The starting design was a 63-residue helical minibinder that laid its second and third helices against a largely helical surface of Streptococcus ATP synthase subunit delta.

Target sequence: MNARENAIVQKYALSFVEKVSDHADIWDMYDQISDLISIIHDSKLNRILLSATVSREEKADFVRTVRQSSFWQINDLIEDVIRDGHADLLLETLERVQLQISKFKNEFEARVVSVYPLTEAQKERLRHLVEQRFSLRVRNITEELDQSLLGGFIVTVNHKVIDASVRTQLKDIRKKL

Starting binder: MIKYKEYRKNLDKMTFYEKFEILKKLKKAIQAQEREVKKNGSPEAIEELRELKANRRDLLKSL

The predicted pose of the binder on its target:
């Protein structure tokens, strides 16, 4: 995405967050945006939004059909982006809105990669570690399994990483030999 | 009303456009059933709304 496109996306996102910054349901808005992102990303809808041969009105009709948003603020954002001729940036705009909400609230999703699923007690200890280390709040923890870690975990939150995997520890030992 | 059993049988054979037309019909059916639940919150009305929403969710996942 070039600098002009990034500026367009950022302008939409900041305008949205300014409008909703103290809204009681802001995290419900976040979650509804997640559902729409998933639909756009995983389906042919994204190709339709990028198409030069599909009219702006037709693109708007497809998005209206798939969205389940009960928030007029989300609906207005989508209509503005498509009406302004930026349907090809809709996915990036929705993702940027979520990032700006997280930054404004200082509350982020954490992604954890481990060999075995973490117990709930392990997740709570990890949450406290991450919140203390990075001075942020963790909204939820998403787990992923990866046997190549050999043991331990890798957690990523707000582009920050704690790598406590056995794989990395072994790699560090080999470098010393 | 929308016969979702028949749609589920054919989901993998349907075009993207065909699914969108069914989604439009499901959206209207859900809105109508939401009004019915407000007017008459019987267990049957609530269950029908739940089934319609589940069908919409499954259809969206199939896009």
């Amino acid at each position: 995405m070039n600098a002009r496109e990034n500026a367009i996306v950022q302008k939409y996102a900041l305008s949205f967050v300014e409008k909703v910054s103290d809204h009681a349901d802001i995290w419900d808005m976040y979650d509804q945006i997640s559902d729409l992102i998933s639909i756009i990303h995983d389906s042919k809808l994204n190709r339709i939004l990028l198409s030069a041969t599909v009219s702006r009105e037709e693109k708007a009709d497809f998005v209206r059909t798939v969205r389940q948003s009960s928030f007029w603020q989300i609906n207005d954002l989508i209509e503005d982006v498509i009406r302004d001729g930026h349907a090809d940036l809709l996915l990036e705009t929705l993702e940027r809105v979520q990032l700006q909400i997280s930054k404004f609230k200082n509350e982020f999703e954490a992604r954890v990669v481990s060999v075995y699923p973490l117990t709930e007690a392990q997740k709570e200890r990890l949450r406290h570690l991450v919140e203390q280390r990075f001075s942020l709040r963790v909204r939820n923890i998403t787990e992923e399994l990866d046997q190549s870690l050999l043991g331990g975990f890798i957690v990523t939150v707000n582009h920050k990483v704690i790598d406590a995997s056995v794989r990395t520890q072994l790699k560090d030992i080999r470098k010393k030999l | 009303m929308i016969k979702y059993k028949e749609y589920r049988k054919n989901l993998d054979k349907m075009t993207f456009y065909e699914k969108f037309e069914i989604l439009k019909k499901l959206k209207k059916a859900i809105q109508a059933q939401e009004r019915e639940v407000k007017k008459n919150g019987s267990p049957e009305a609530i269950e029908e709304l739940r089934e319609l929403k589940a069908n919409r969710r499954d259809l969206l996942k199939s896009l």

From binder helix 2, F16 rested on target K44, L45 and I48, and F20 on target F62, T65 and V66. Binder K24 formed a salt bridge with target D61, and K27 hydrogen-bonded to the target backbone at R64. From helix 3, R56 bonded to target Q68 and the backbone of T65 and V66, while L60 lay against target I39 and V66. All structures and binding effects described here came from prediction, not laboratory measurement.

## Design 1

Introduced into the binder, F16A/F20Y gave a predicted affinity far below that of the starting baseline. No reliable pose emerged. Alanine removed the ring that had covered target L45 and I48, and tyrosine brought a hydroxyl to a mostly nonpolar patch; either could have been responsible.

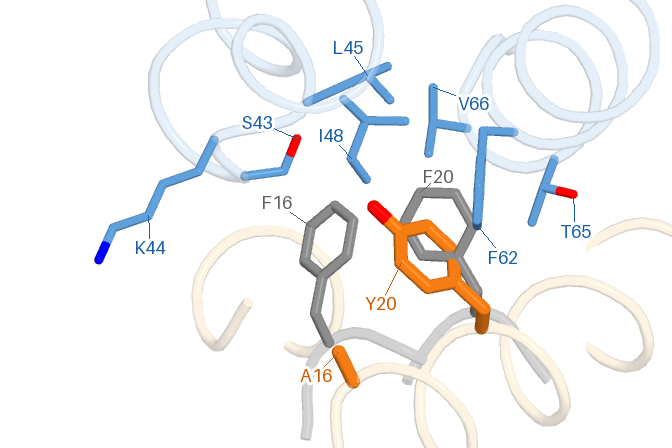
F16A/F20Y near target L45, I48, F62 and V66, with old side chains gray, new ones orange and target residues blue. These views use one predicted model apiece and draw its polar contacts as dashes; only those that persist from model to model count as bonds in the text.

## Design 2

F16Y/K24E/L60M yielded a much looser binder in the prediction. Its placement was uncertain, but glutamate would have turned the attraction to target D61 into repulsion, one plausible cost among these edits.

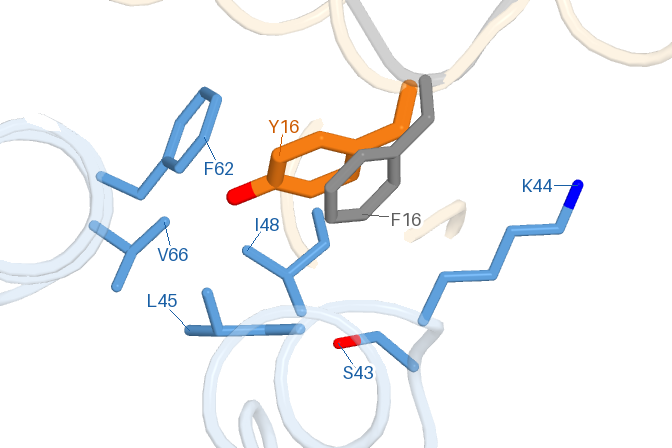
F16Y laid onto the earlier pose, beside target K44, L45 and I48.

## Design 3

Following F20M/R56F, the binder was predicted to bind more tightly, and it became the baseline. Flexible methionine kept the contacts with target F62, T65 and V66. Binder F56 gave up arginine's hydrogen bonds and only grazed target T65, while K27 gained bonds to the target backbone at T65 and R67. Neither edit could be credited alone.

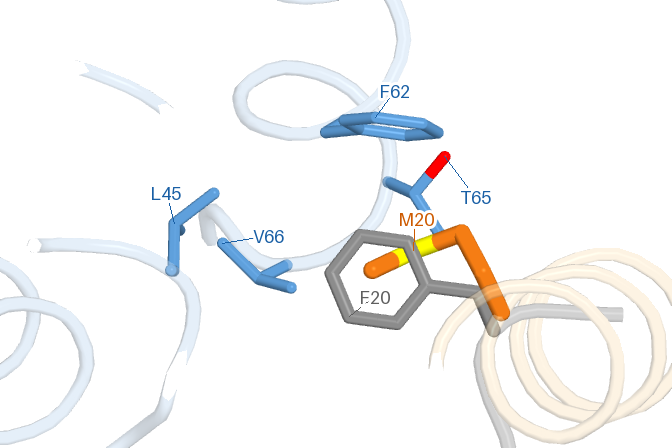
F20M among target L45, F62, T65 and V66.

## Design 4

Y17N/M20L/L63Q was a heavy loser for predicted binding. The binder found no convincing position. Its Y17 and M20 had both leaned on target F62, so a small polar residue and a branched one may have covered that ring poorly.

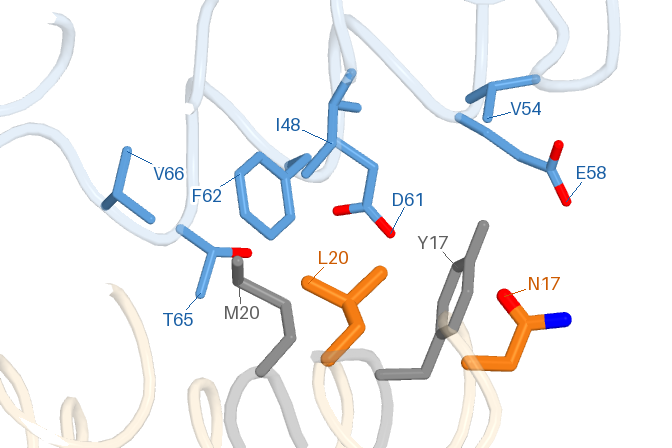
Y17N/M20L near target I48, F62, T65 and V66.

## Design 5

E51Q/F56H/L60A improved the computed affinity, and all three edits were carried forward. Histidine, a ring with polar nitrogens, hydrogen-bonded to target Q68 and the T65 backbone and nestled against V66 and Q68, apparently suiting this polar edge better than phenylalanine. Binder A60 still reached target I39 and V66, whereas position 51 made no lasting contact before or after. Binder K53 also engaged target Q68, although some helix 2 contacts lapsed.

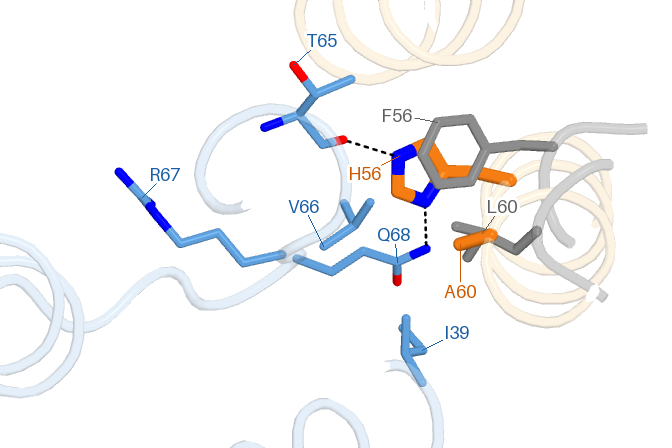
F56H/L60A with target I39, T65, V66 and Q68.

## Design 6

Applied to the new baseline, F16Y/K27Y/R57M yielded far looser modelled binding. No pose could be trusted. Possible costs were a hydroxyl against nonpolar target I48 and F62, and loss of the lysine that had bonded to the target backbone at R64 and R67.

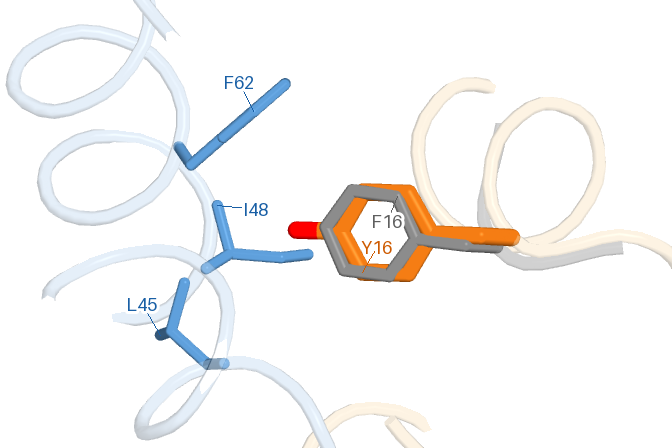
F16Y overlaid on the earlier pose, near target L45, I48 and F62.

## Design 7

After I30V/S62R, the binder was expected to hold the target more tightly, and it took over as the baseline. Neither position touched the target steadily, before or after, so their contacts did not explain the gain. Elsewhere, binder F16 gained target L45 and binder L23 gained target T65 and V66. Binder K27 no longer lay close to the like-charged target R67, though it and binder A60 each lost some packing. An indirect adjustment of the fit seemed possible.

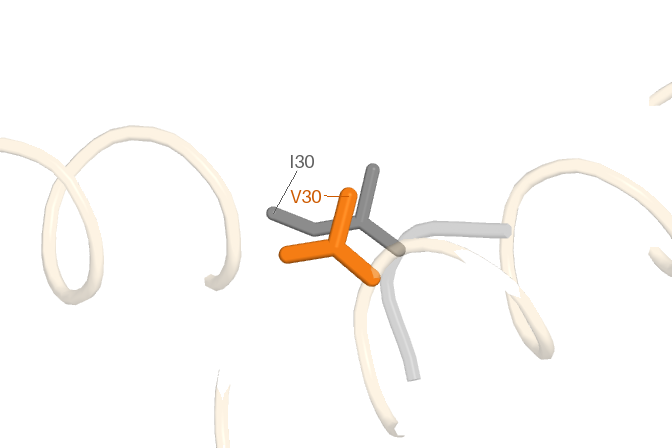
I30V, with no target residue close enough to be drawn.

## Design 8

H56V/L63S counted as a major loss for predicted binding. The complex was left poorly defined. Valine could not reproduce histidine's side-chain hydrogen bonds to target T65 and Q68. Binder L63 had bonded to target K44 through its backbone, making serine's part harder to judge.

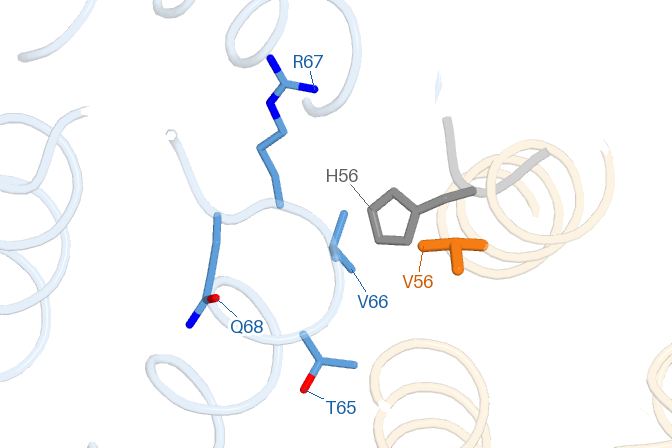
H56V beside target T65, V66, R67 and Q68.

## Design 9

Introduced together, M20F/H56R/R62S severely compromised the predicted affinity. There was no dependable pose, even though each edit restored a starting residue. The larger side chains at binder positions 20 and 56 may no longer have fitted around target T65 once other positions had changed.

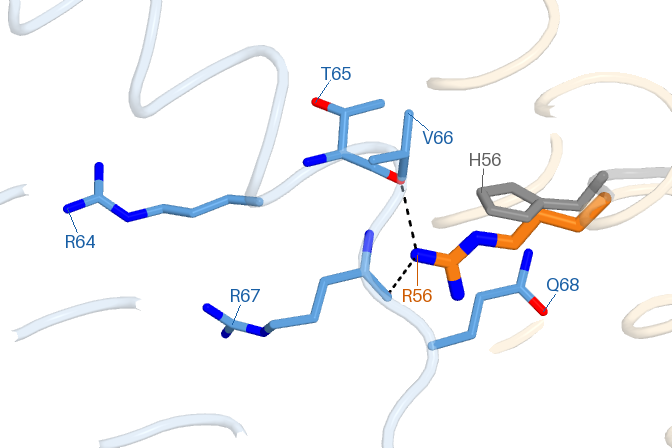
H56R near target T65, V66, R67 and Q68.

## Design 10

K27W/L63K produced a far weaker binder in the model. Its position was unresolved. Tryptophan replaced a slender donor to the target backbone at R64 and R67, and the new terminal lysine may have been repelled by target K44.

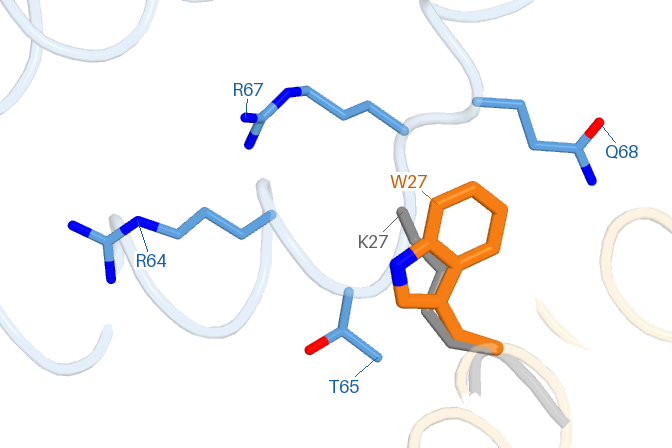
K27W placed on the earlier pose, beside target R64, T65 and R67.

## Design 11

Following Y17S/H56D, the binder was predicted to bind much less tightly. Aspartate formed a salt bridge with target R67 but lost histidine's hydrogen bonds and packing. Binder positions 17 and 20 both let go of target F62, and binder K24 lost its bridge to target D61. The new charge pair apparently could not repay those losses.

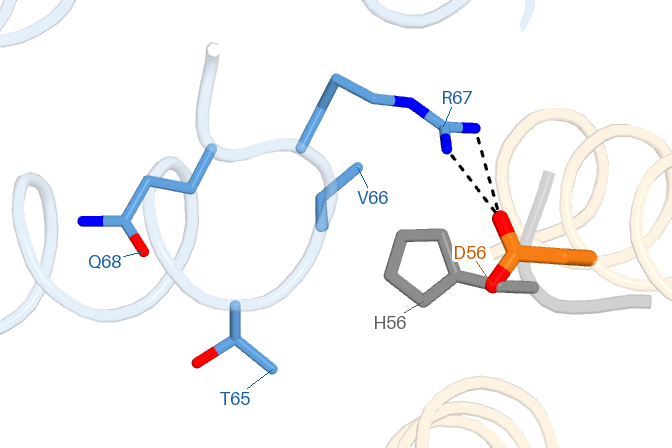
H56D with target T65, V66, R67 and Q68.

## Design 12

Y17H/M20Y/K24R lost by a wide margin in computed binding. No credible arrangement appeared. Arginine preserved the charge facing target D61, though with a different shape, while the other edits put more polar groups where the binder had covered target F62, perhaps spoiling that fit.

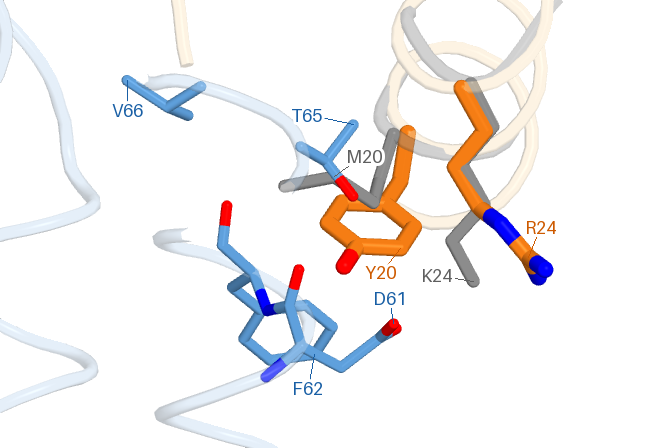
M20Y/K24R superimposed on the earlier pose, near target D61, F62 and T65.

## Design 13

L23A/K61S gave a sharply reduced predicted affinity. The binder had no settled placement. Its L23 had covered target T65 and V66, while its K61 had bonded to target S38, lain against I39 and paired with D42. Both replacements were probably too short to reach those partners.

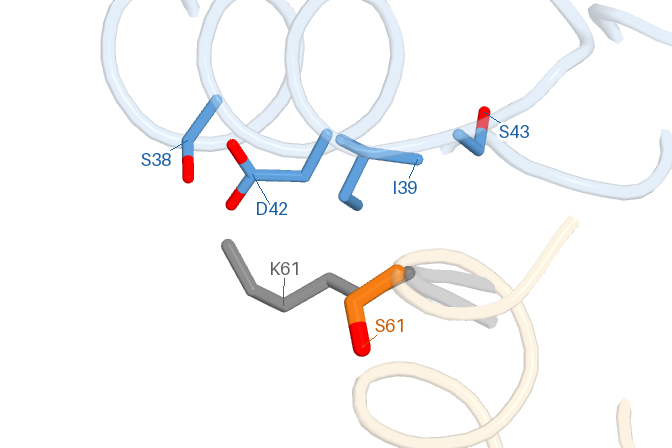
K61S laid onto the earlier pose, beside target S38, I39 and D42.

## Design 14

Y17L/K27I/K53F, applied to the baseline, yielded much looser computed binding. The pose was uncertain. Isoleucine could not donate lysine's hydrogen bonds to the target backbone, and the other edits may have disturbed packing on target F62 and Q68.

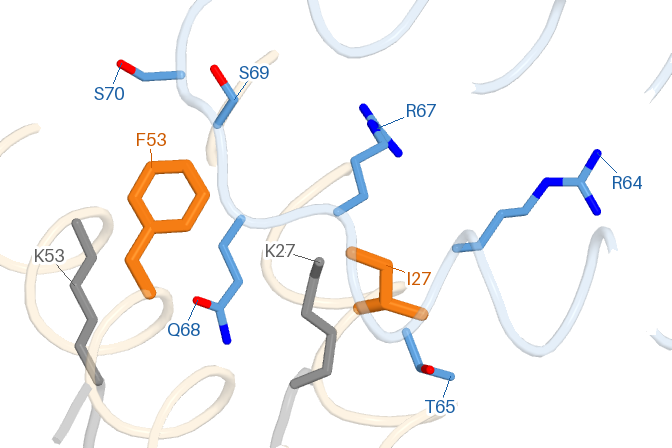
K27I/K53F near target R64, T65, R67 and Q68.

## Design 15

With K24N/H56W, the binder was expected to bind far less tightly. Tryptophan kept the bond to the target T65 backbone and spread across V66, R67 and Q68, but made no hydrogen bond to Q68. Asparagine lost the salt bridge to target D61. Binder K53 also released target Q68, and binder K61 left target I39. Broader ring contact seemed a poor exchange for these interactions.

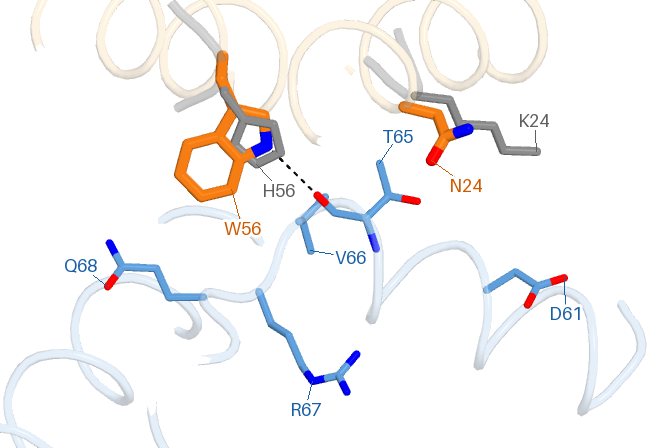
K24N/H56W with target D61, T65, V66 and Q68.

## Design 16

L23T/K27V/A60L was a large setback for modelled binding. It left no reliable pose. Leucine had been accommodated at binder position 60 earlier, which cast more suspicion on a polar threonine facing target V66 and on the missing lysine at binder position 27, although no edit was isolated.

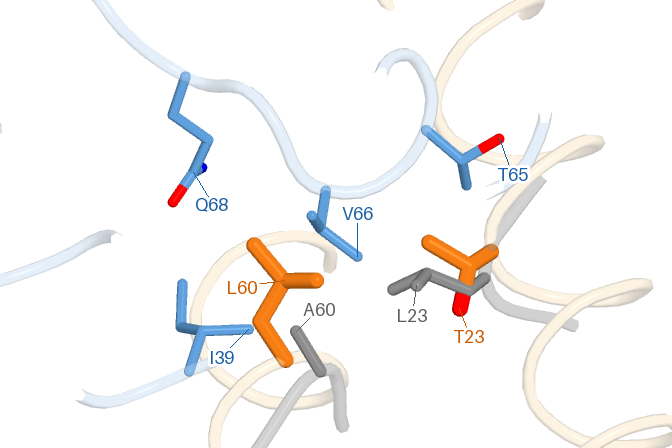
L23T/A60L beside target I39, T65 and V66.

## Design 17

Introduced into the baseline, Y17L/L23F/K53A greatly lowered the expected affinity. The binder could not be placed with confidence. Phenylalanine may have crowded target T65 and V66, while the other edits removed the side chains that had rested on target F62 and Q68.

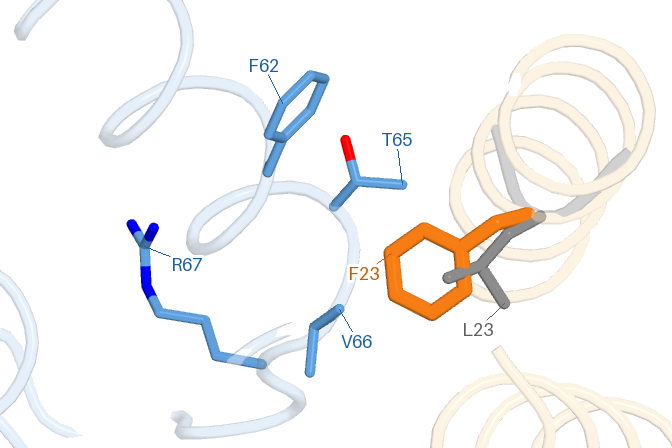
L23F overlaid on the earlier pose, near target F62, T65 and V66.

## Design 18

K53T/L63V yielded a looser binder in the prediction, though the drop was less severe than the other losses. Threonine merely brushed target Q68, and valine only skimmed target S43 and K44. Both positions lost hydrogen bonds made through their own backbone, suggesting that side chains helped position the main chain.

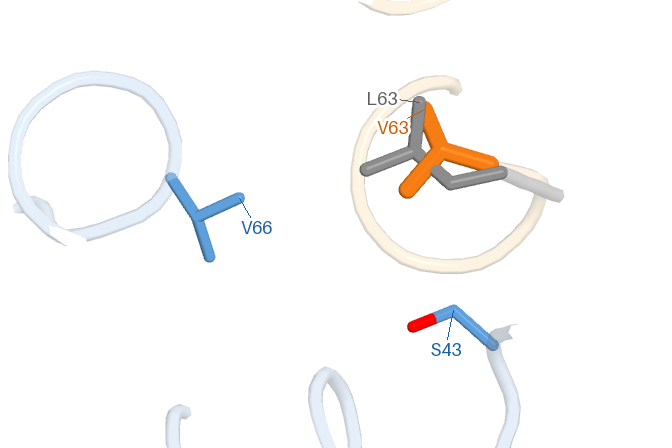
L63V beside target S43 and V66.

## What the target favored

Design 7 was the best overall, with predicted binding far better than at the start and a confidently modelled interface. It carried F20M/I30V/E51Q/R56H/L60A/S62R.

Final binder: MIKYKEYRKNLDKMTFYEKMEILKKLKKAVQAQEREVKKNGSPEAIEELRQLKANHRDLAKRL

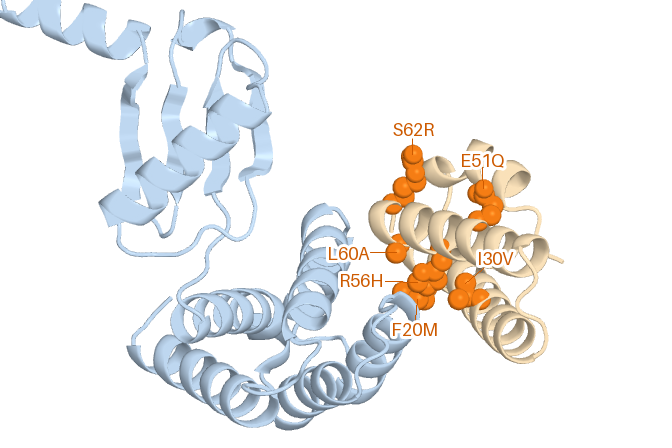
The whole final complex, with the target pale blue, the binder pale orange and side chains that differ from the start as orange spheres.

The predictions favored a largely nonpolar face on binder helix 2, with aromatic F16 and Y17, flexible M20 and aliphatic L23 covering target L45, I48, F62, T65 and V66. Beside it, they favored binder lysines: K24 opposite target D61, and K27 donating hydrogen bonds to the target backbone at R64 and R67.

On helix 3, the preferred binder had a compact, hydrogen-bonding H56 by target T65 and Q68, with its K53 also holding Q68 and a small A60 against target I39. Positive binder residues R57 and K61 met target D35 and D42, respectively, and the backbone of binder L63 bonded to that of target K44.

Because edits always came in groups, these preferences remained inferences. The predictions argued against shrinking the nonpolar face or adding hydroxyls to it, replacing the interface lysines or the terminal leucine, and exchanging H56 for a side chain unable to supply both its packing and its hydrogen bonds.